Shaping a nanobody against a DUF6946 family protein

The target was a DUF6946 family protein from Intestinibacter bartlettii, possibly just one domain of it, and the binder was a 126-residue nanobody. Every structure and binding effect described here came from prediction rather than measurement.

The target sequence: MEYTNIIFYGEPEAVTSLEGRGGGRHHDLLLVQENEVVVGVEAKSDEDFGKFVCKELFGNKDYKELFDSISENKFTRVNSLYNDIYGYDLYKNMELRYQLLTATDGILKEARKANTSKAVLLVLTLKKEGCYTEKKVEANLKDLKNFVDSLGTPLKDGQYNLPGYPDIDFYVEYVEVEV

The starting nanobody: QVQLVESGGGLVQAGGSLRLSCAASGNISKFNTAGWYRQTPGSQRELVATILFTADGGAGNTNYVDSVKGRFTISGDNAKNTVYLQMSSLKPEDTAVYYCNLSKSLSGLLKANSYWGQGTQVTVSS

Computed backbone of the complex, before any changes:
């Protein structure tokens, strides 16, 4: 049996700096193959992808009434994600899960750092009998599909070239694993 | 576990049209991609078309092998749990067994979490 030596540098719980002050993006697992690919793994049982963008900016407040009170730091961070991913300032489409935006931008920043032309967001659902509900897994898949829909039309091989990273082929992938 | 049953194949003259259907025993909205593949005897199964479903279950991005672009259209109907392949301007080269695939892969590149039908024969006479 002939094997190709493919070497990944694994970084459990790697942290990527984001724009603005505060903590960086915490990856569940970051797999790096220098000059080739970065894979960010987001592992879940059935927990959600965290807050929607609107809740990240405004908490539980009605954002229409508090627009002028948005933290400069929170706005800077979220606006940077939108510019990097979509190429526009934050003014619409705030019903996306914040974790998916930070994961995506973090993975692409790491791909740039590792001089790679490919980056992958891999969402991995670990299904152990008695440890998840199908309804929550389905809700998470819907949230992930909303994010993928927001990226627009992929190129012919299923990749996206995001505005902030035009030279990197970005892929989103989903796998369920019985454990 | 999902079972897939293809139908709509048959014999057709070159230049004709067929609509293949793939009825799923379960809810197709639980999957991210659907695809049609075809196989001739002695060859590997070849990709024909894929569709990535939107979060609301509608038609998302589609992809086609170059030989069928402009002639074939893949679509899905969540209400009927059915995936379709509309085939027009058929050529003798399109003769094959056509297989339906449903998958949780978002790229259509991974075979994990995917299901296949038994296939339906399409024969295009000259």
């Amino acid at each position: 049996m002939e094997y190709t030596n493919i070497i990944f540098y694994g970084e459990p719980e790697a942290v990527t700096s984001l724009e603005g002050r505060g903590g960086g993006r915490h990856h569940d697992l970051l797999l790096v193959q220098e000059n080739e690919v970065v894979v960010g793994v987001e592992a879940k049982s059935d927990e959600d992808f965290g807050k929607f963008v609107c809740k990240e900016l405004f908490g539980n407040k009605d954002y229409k009434e508090l627009f002028d009170s948005i933290s400069e730091n929170k706005f800077t961070r979220v606006n940077s994600l939108y510019n990097d991913i979509y190429g526009y300032d934050l003014y619409k489409n705030m019903e996306l899960r914040y974790q998916l935006l930070t994961a995506t931008d973090g993975i692409l920043k790491e791909a740039r750092k590792a001089n790679t032309s490919k980056a992958v967001l891999l969402v991995l659902t670990l299904k152990k009998e008695g440890c998840y509900t199908e309804k929550k897994v389905e809700a998470n898949l819907k949230d992930l599909k909303n994010f993928v829909d927001s990226l627009g039309t992929p190129l012919k091989d299923g990749q996206y070239n995001l505005p902030g990273y035009p030279d990197i082929d970005f892929y989103v992938e989903y796998v369920e694993v019985e454990v | 576990q999902v079972q897939l049953v293809e139908s709509g194949g048959g014999l057709v003259q070159a230049g004709g049209s067929l609509r293949l259907s793939c009825a799923a025993s379960g809810n197709i909205s639980k999957f991210n991609t659907a695809g049609w593949y075809r196989q001739t005897p002695g060859s590997q199964r070849e990709l024909v078309a894929t569709i990535l479903f939107t979060a609301d279950g509608g038609a998302g991005n589609t992809n086609y092998v170059d030989s069928v672009k402009g002639r074939f259209t893949i679509s899905g109907d969540n209400a009927k749990n059915t995936v379709y392949l509309q085939m027009s301007s058929l050529k003798p080269e399109d003769t094959a067994v056509y297989y339906c695939n449903l998958s949780k892969s978002l790229s259509g590149l991974l075979k994990a979490n995917s299901y296949w039908g038994q296939g339906t024969q399409v024969t295009v006479s000259s």

Residues are numbered sequentially along each chain, not by an antibody scheme. The site on the target took in a helix bearing Leu144, Lys145, Val148 and Asp149, a loop from Gly152 to Gly158, and a strand from Tyr171 to Val175. The starting design, our first lead, met the helix mainly with CDR1 and CDR2, the loop with its framework, and the strand with CDR3.

We begin in CDR1 with Lys30Ser, which left predicted affinity about the same. The lysine had formed a salt bridge with the target's Glu138, whereas serine only grazed target Leu141. That bridge was apparently worth little, as is common for charge pairs exposed to water. The current lead stayed.

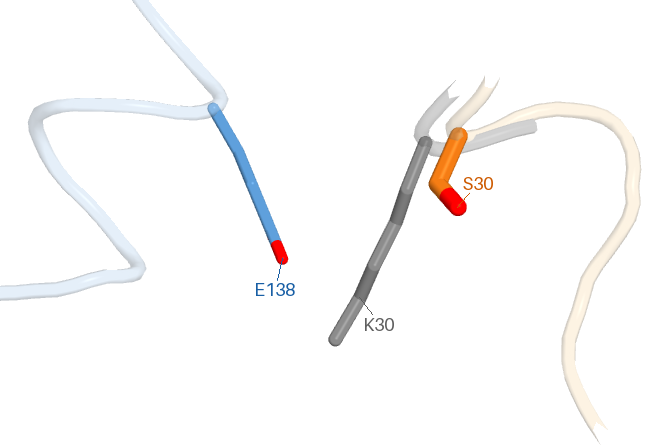
Lys30Ser beside target Glu138, with the old side chain gray, the new one orange and target residues blue. Here and below, any dashes link polar atoms that lie close in one sampled model; the text follows the consensus of the predictions, so the two can differ.

With Gly108Leu, in CDR3, predicted affinity rose. Glycine had made no steady contact, but leucine packed against the target's Asp157, and their backbones formed a hydrogen bond. Replacing a flexible glycine may have helped settle the loop against the target. This variant became the current lead.

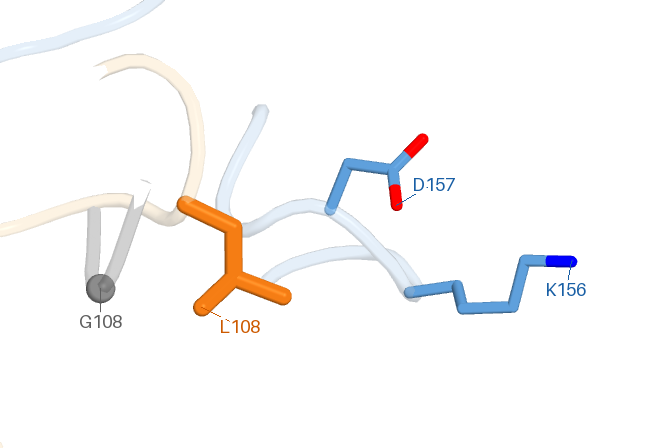
Gly108Leu with target Lys156 and Asp157.

Phe53Gly, in CDR2, lowered predicted affinity. The phenylalanine had only brushed the target's Lys145 and Asp149, and glycine just brushed Lys145. Yet the pose shifted, and binder Thr54 and Ala55 lost their contacts with that lysine. Perhaps the phenylalanine supported the shape of CDR2, so it was retained.

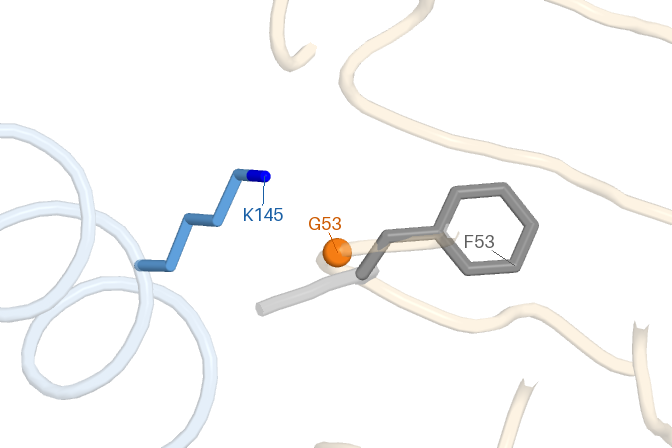
Phe53Gly near target Lys145, with the old binder laid onto the new pose.

Back in CDR3, predicted affinity fell sharply with Leu106Trp. Leucine had packed between helix and strand, against target Leu144, Val172 and Tyr174, with a backbone hydrogen bond to Glu173. Tryptophan kept Leu144 and Val172 and reached Lys145 and Val148, but gave up both Tyr174 and the hydrogen bond. The larger ring probably could not fit without pulling CDR3 away from the strand.

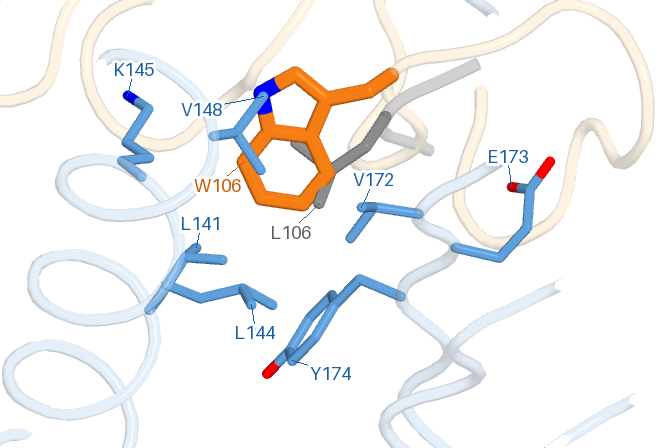
Leu106Trp among target Leu144, Lys145, Val148, Val172, Glu173 and Tyr174.

The CDR2 mutation Ala55Glu raised predicted affinity and gave us a new lead. Alanine had packed on target Lys145 and Asn146 and made a backbone hydrogen bond to Asp149, while glutamate had no steady contact at all. The pose shifted, bringing binder Leu52 onto Lys145 and Val148 and binder Asn61 onto Asp149. However, Leu52 had gained the same packing in the Phe53Gly variant, so the contacts did not fully explain the rise.

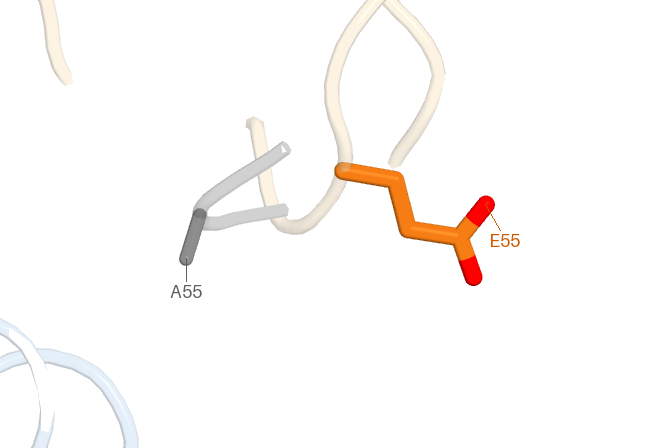
Ala55Glu, with the old binder laid onto the new pose and no target residue close enough to draw.

Leu110Ser, in CDR3, brought a steep fall in predicted affinity. Leucine had rested against the target's Glu173, and serine held on to nothing. Nearby, binder Ser107 lost its hydrogen bond to Glu173, and Leu108 lost its backbone bond with Asp157. Despite some new contacts elsewhere, the loop seemed to need the leucine's nonpolar bulk.

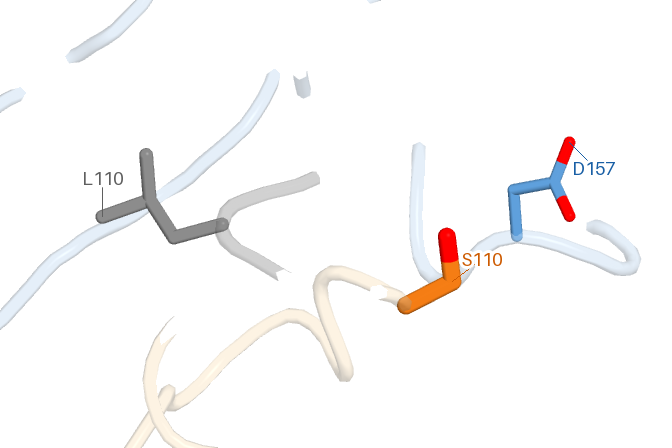
Leu110Ser near target Asp157, with the old binder laid onto the new pose.

The next variant combined Leu52Ile in CDR2 with Leu109Phe in CDR3, and predicted affinity rose. Isoleucine kept the packing on target Lys145 and Val148 and added Asp149. Phenylalanine kept the contacts with target Val120, Tyr171 and Glu173 and extended to Tyr3, a largely hydrophobic, aromatic patch that should suit a flat ring. Binder Ser107 also gained a backbone pairing with target Val172. Neither mutation was tested alone, so the credit could not be divided, and both entered the current lead.

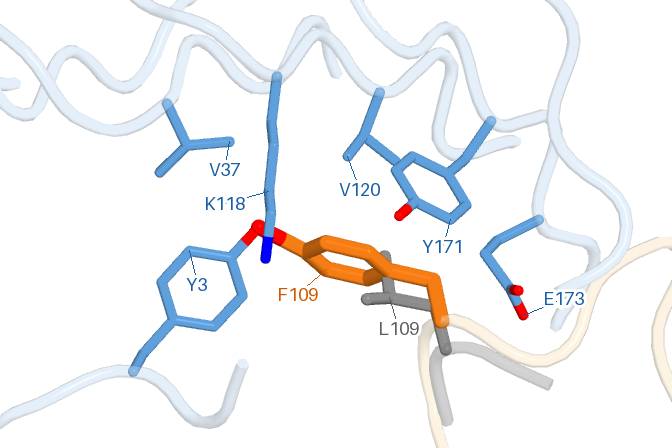
Leu109Phe among target Tyr3, Val37, Lys118, Val120, Tyr171 and Glu173.

For Ser107Lys, in CDR3, predicted affinity dropped a long way. Serine had nestled against target Gly158 and Tyr171, hydrogen bonding to Glu173 and the backbone of Val172. With lysine, no reliable pose emerged. The nearby acidic residues might have welcomed a positive charge, but there was probably no room for so long a side chain.

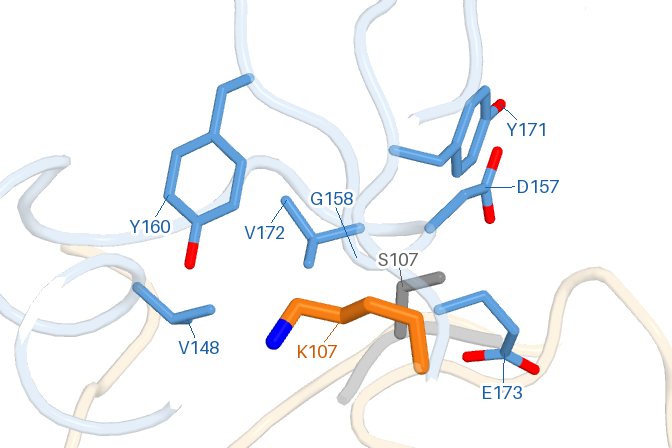
Ser107Lys with target Asp157, Gly158, Tyr171, Val172 and Glu173.

Pairing Ser107Asn with Lys111Arg, both in CDR3, also cut predicted affinity heavily. Asparagine kept only the packing on target Gly158 and lost the serine's hydrogen bonds, while binder Tyr37 let go of target Lys156. Neither lysine nor arginine at position 111 made steady contact. That pointed toward the asparagine as the cause, although this variant did not isolate it.

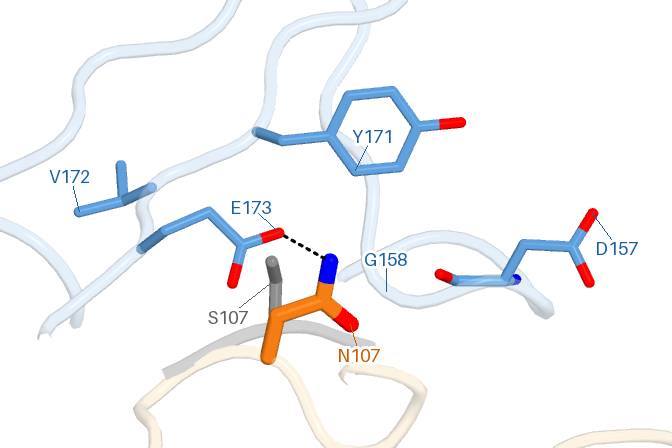
Ser107Asn with target Asp157, Gly158, Tyr171, Val172 and Glu173.

Ser107Phe produced a large fall in predicted affinity, and the complex could not be modelled with confidence. Phenylalanine has no hydroxyl to replace the serine's bonds to the target strand, and its ring was likely too big for the space beside target Gly158.

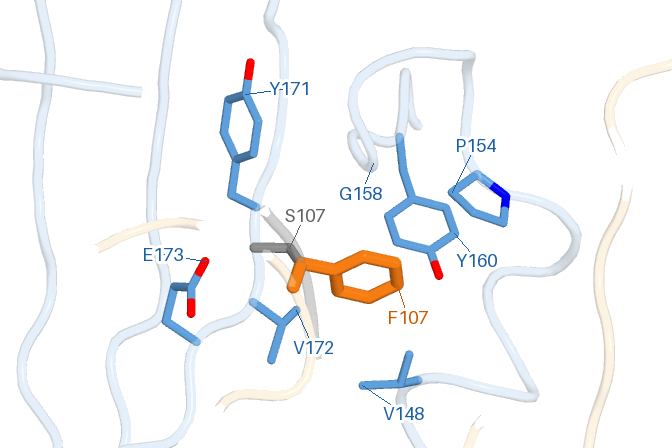
Ser107Phe among target Val148, Pro154, Gly158, Tyr171, Val172 and Glu173.

Two places earlier in CDR3, Ser105Tyr sent predicted affinity far down. This serine had hydrogen bonded to the target's Glu173 and the backbone of Tyr174. The variant had no dependable pose. Tyrosine also carries a hydroxyl, but presumably held it too far out to make the same bonds.

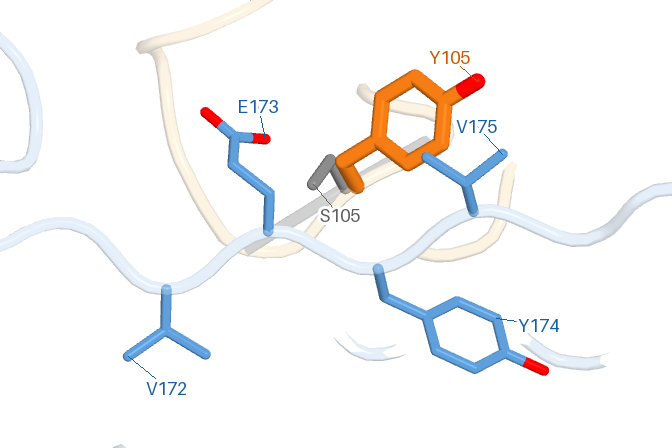
Ser105Tyr along target Val172, Glu173, Tyr174 and Val175.

Predicted affinity fell with Leu110Asn. The leucine's packing on target Glu173 gave way to a hydrogen bond with Asp157, and binder Arg45 lost its salt bridge to that aspartate. As with serine at this position, a polar side chain seemed a poor substitute for nonpolar packing.

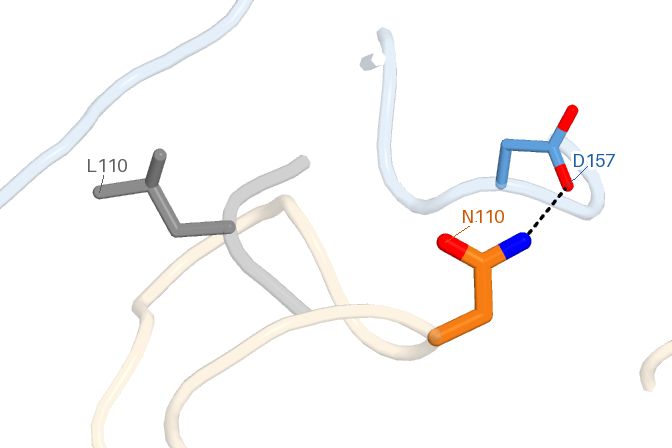
Leu110Asn near target Asp157, with the old binder laid onto the new pose.

Under Ser107Trp, predicted affinity plunged, and no trustworthy pose replaced the serine's close fit against target Gly158, Tyr171 and Val172. Every replacement tried here was larger than serine, which suggested a tight limit on size.

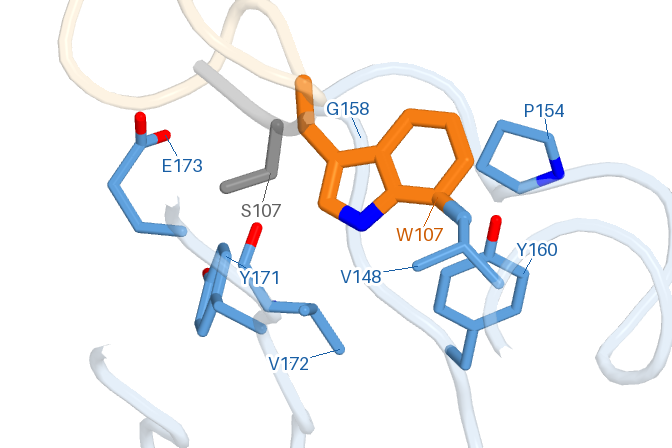
Ser107Trp among target Val148, Pro154, Gly158, Tyr171, Val172 and Glu173.

Asn113Tyr, toward the end of CDR3, made little difference to predicted affinity. Asparagine had skimmed target Tyr174 and Val175, and tyrosine packed on Val175. The gains may have been offset in the framework, where binder Tyr37 and Arg45 lost bonds to target Lys156 and Asp157. The current lead was unchanged.

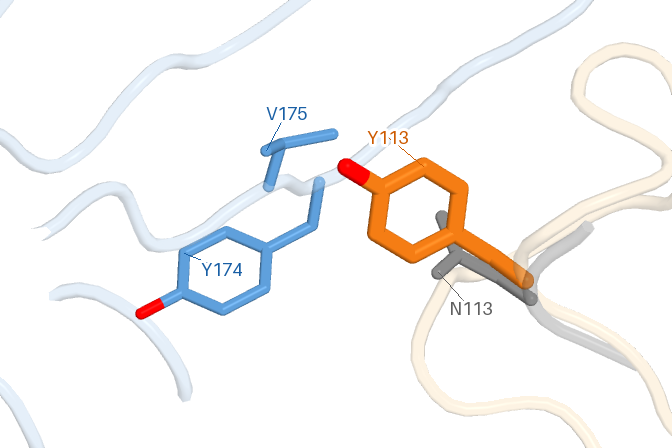
Asn113Tyr beside target Tyr174 and Val175.

With Ser105Arg, predicted affinity fell steeply. The serine's bonds to target Glu173 and Tyr174 gave way to a complex with no credible pose. Arginine could in principle pair with the glutamate, but like tyrosine it was probably too large to sit so close to the strand.

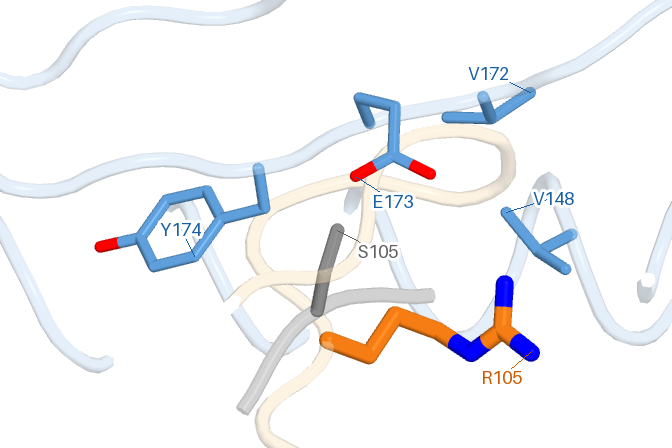
Ser105Arg with target Val148, Val172, Glu173 and Tyr174, the variant laid onto the earlier design's pose.

The best design overall therefore carried Leu52Ile, Ala55Glu, Gly108Leu and Leu109Phe. Its predicted affinity was far above that of the starting nanobody, and its interface was modelled with confidence.

The final sequence: QVQLVESGGGLVQAGGSLRLSCAASGNISKFNTAGWYRQTPGSQRELVATIIFTEDGGAGNTNYVDSVKGRFTISGDNAKNTVYLQMSSLKPEDTAVYYCNLSKSLSLFLKANSYWGQGTQVTVSS

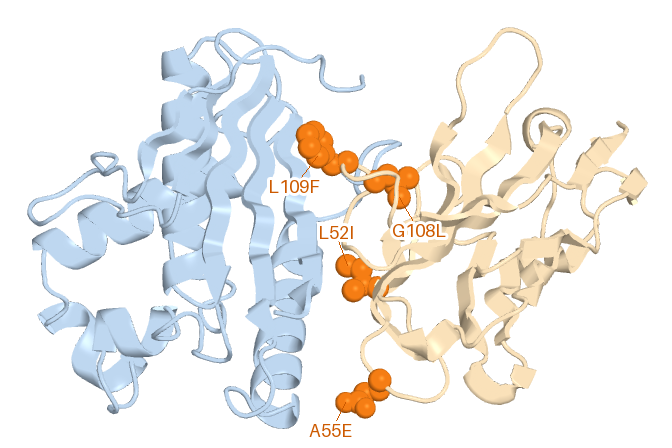
The whole final complex, with the target pale blue, the binder pale orange and side chains that differ from the start as orange spheres.

So what does this target want? The predictions favored a CDR3 fitted closely to the target strand around Glu173. That meant small, hydrogen-bonding serines at binder positions 105 and 107, a leucine at 106 between helix and strand, leucine over glycine at 108 against target Asp157, and a nonpolar leucine at 110. They also favored phenylalanine at 109 together with isoleucine at 52, packing on the target's aromatic patch and helix respectively. In CDR2 they preferred phenylalanine at 53 and glutamate at 55, probably for indirect reasons, while binder positions 30 and 113 tolerated the changes tried. The things to avoid, by these predictions, were larger side chains at 105, 106 and 107, even with an attractive charge, polar ones at 110, and glycine at 53.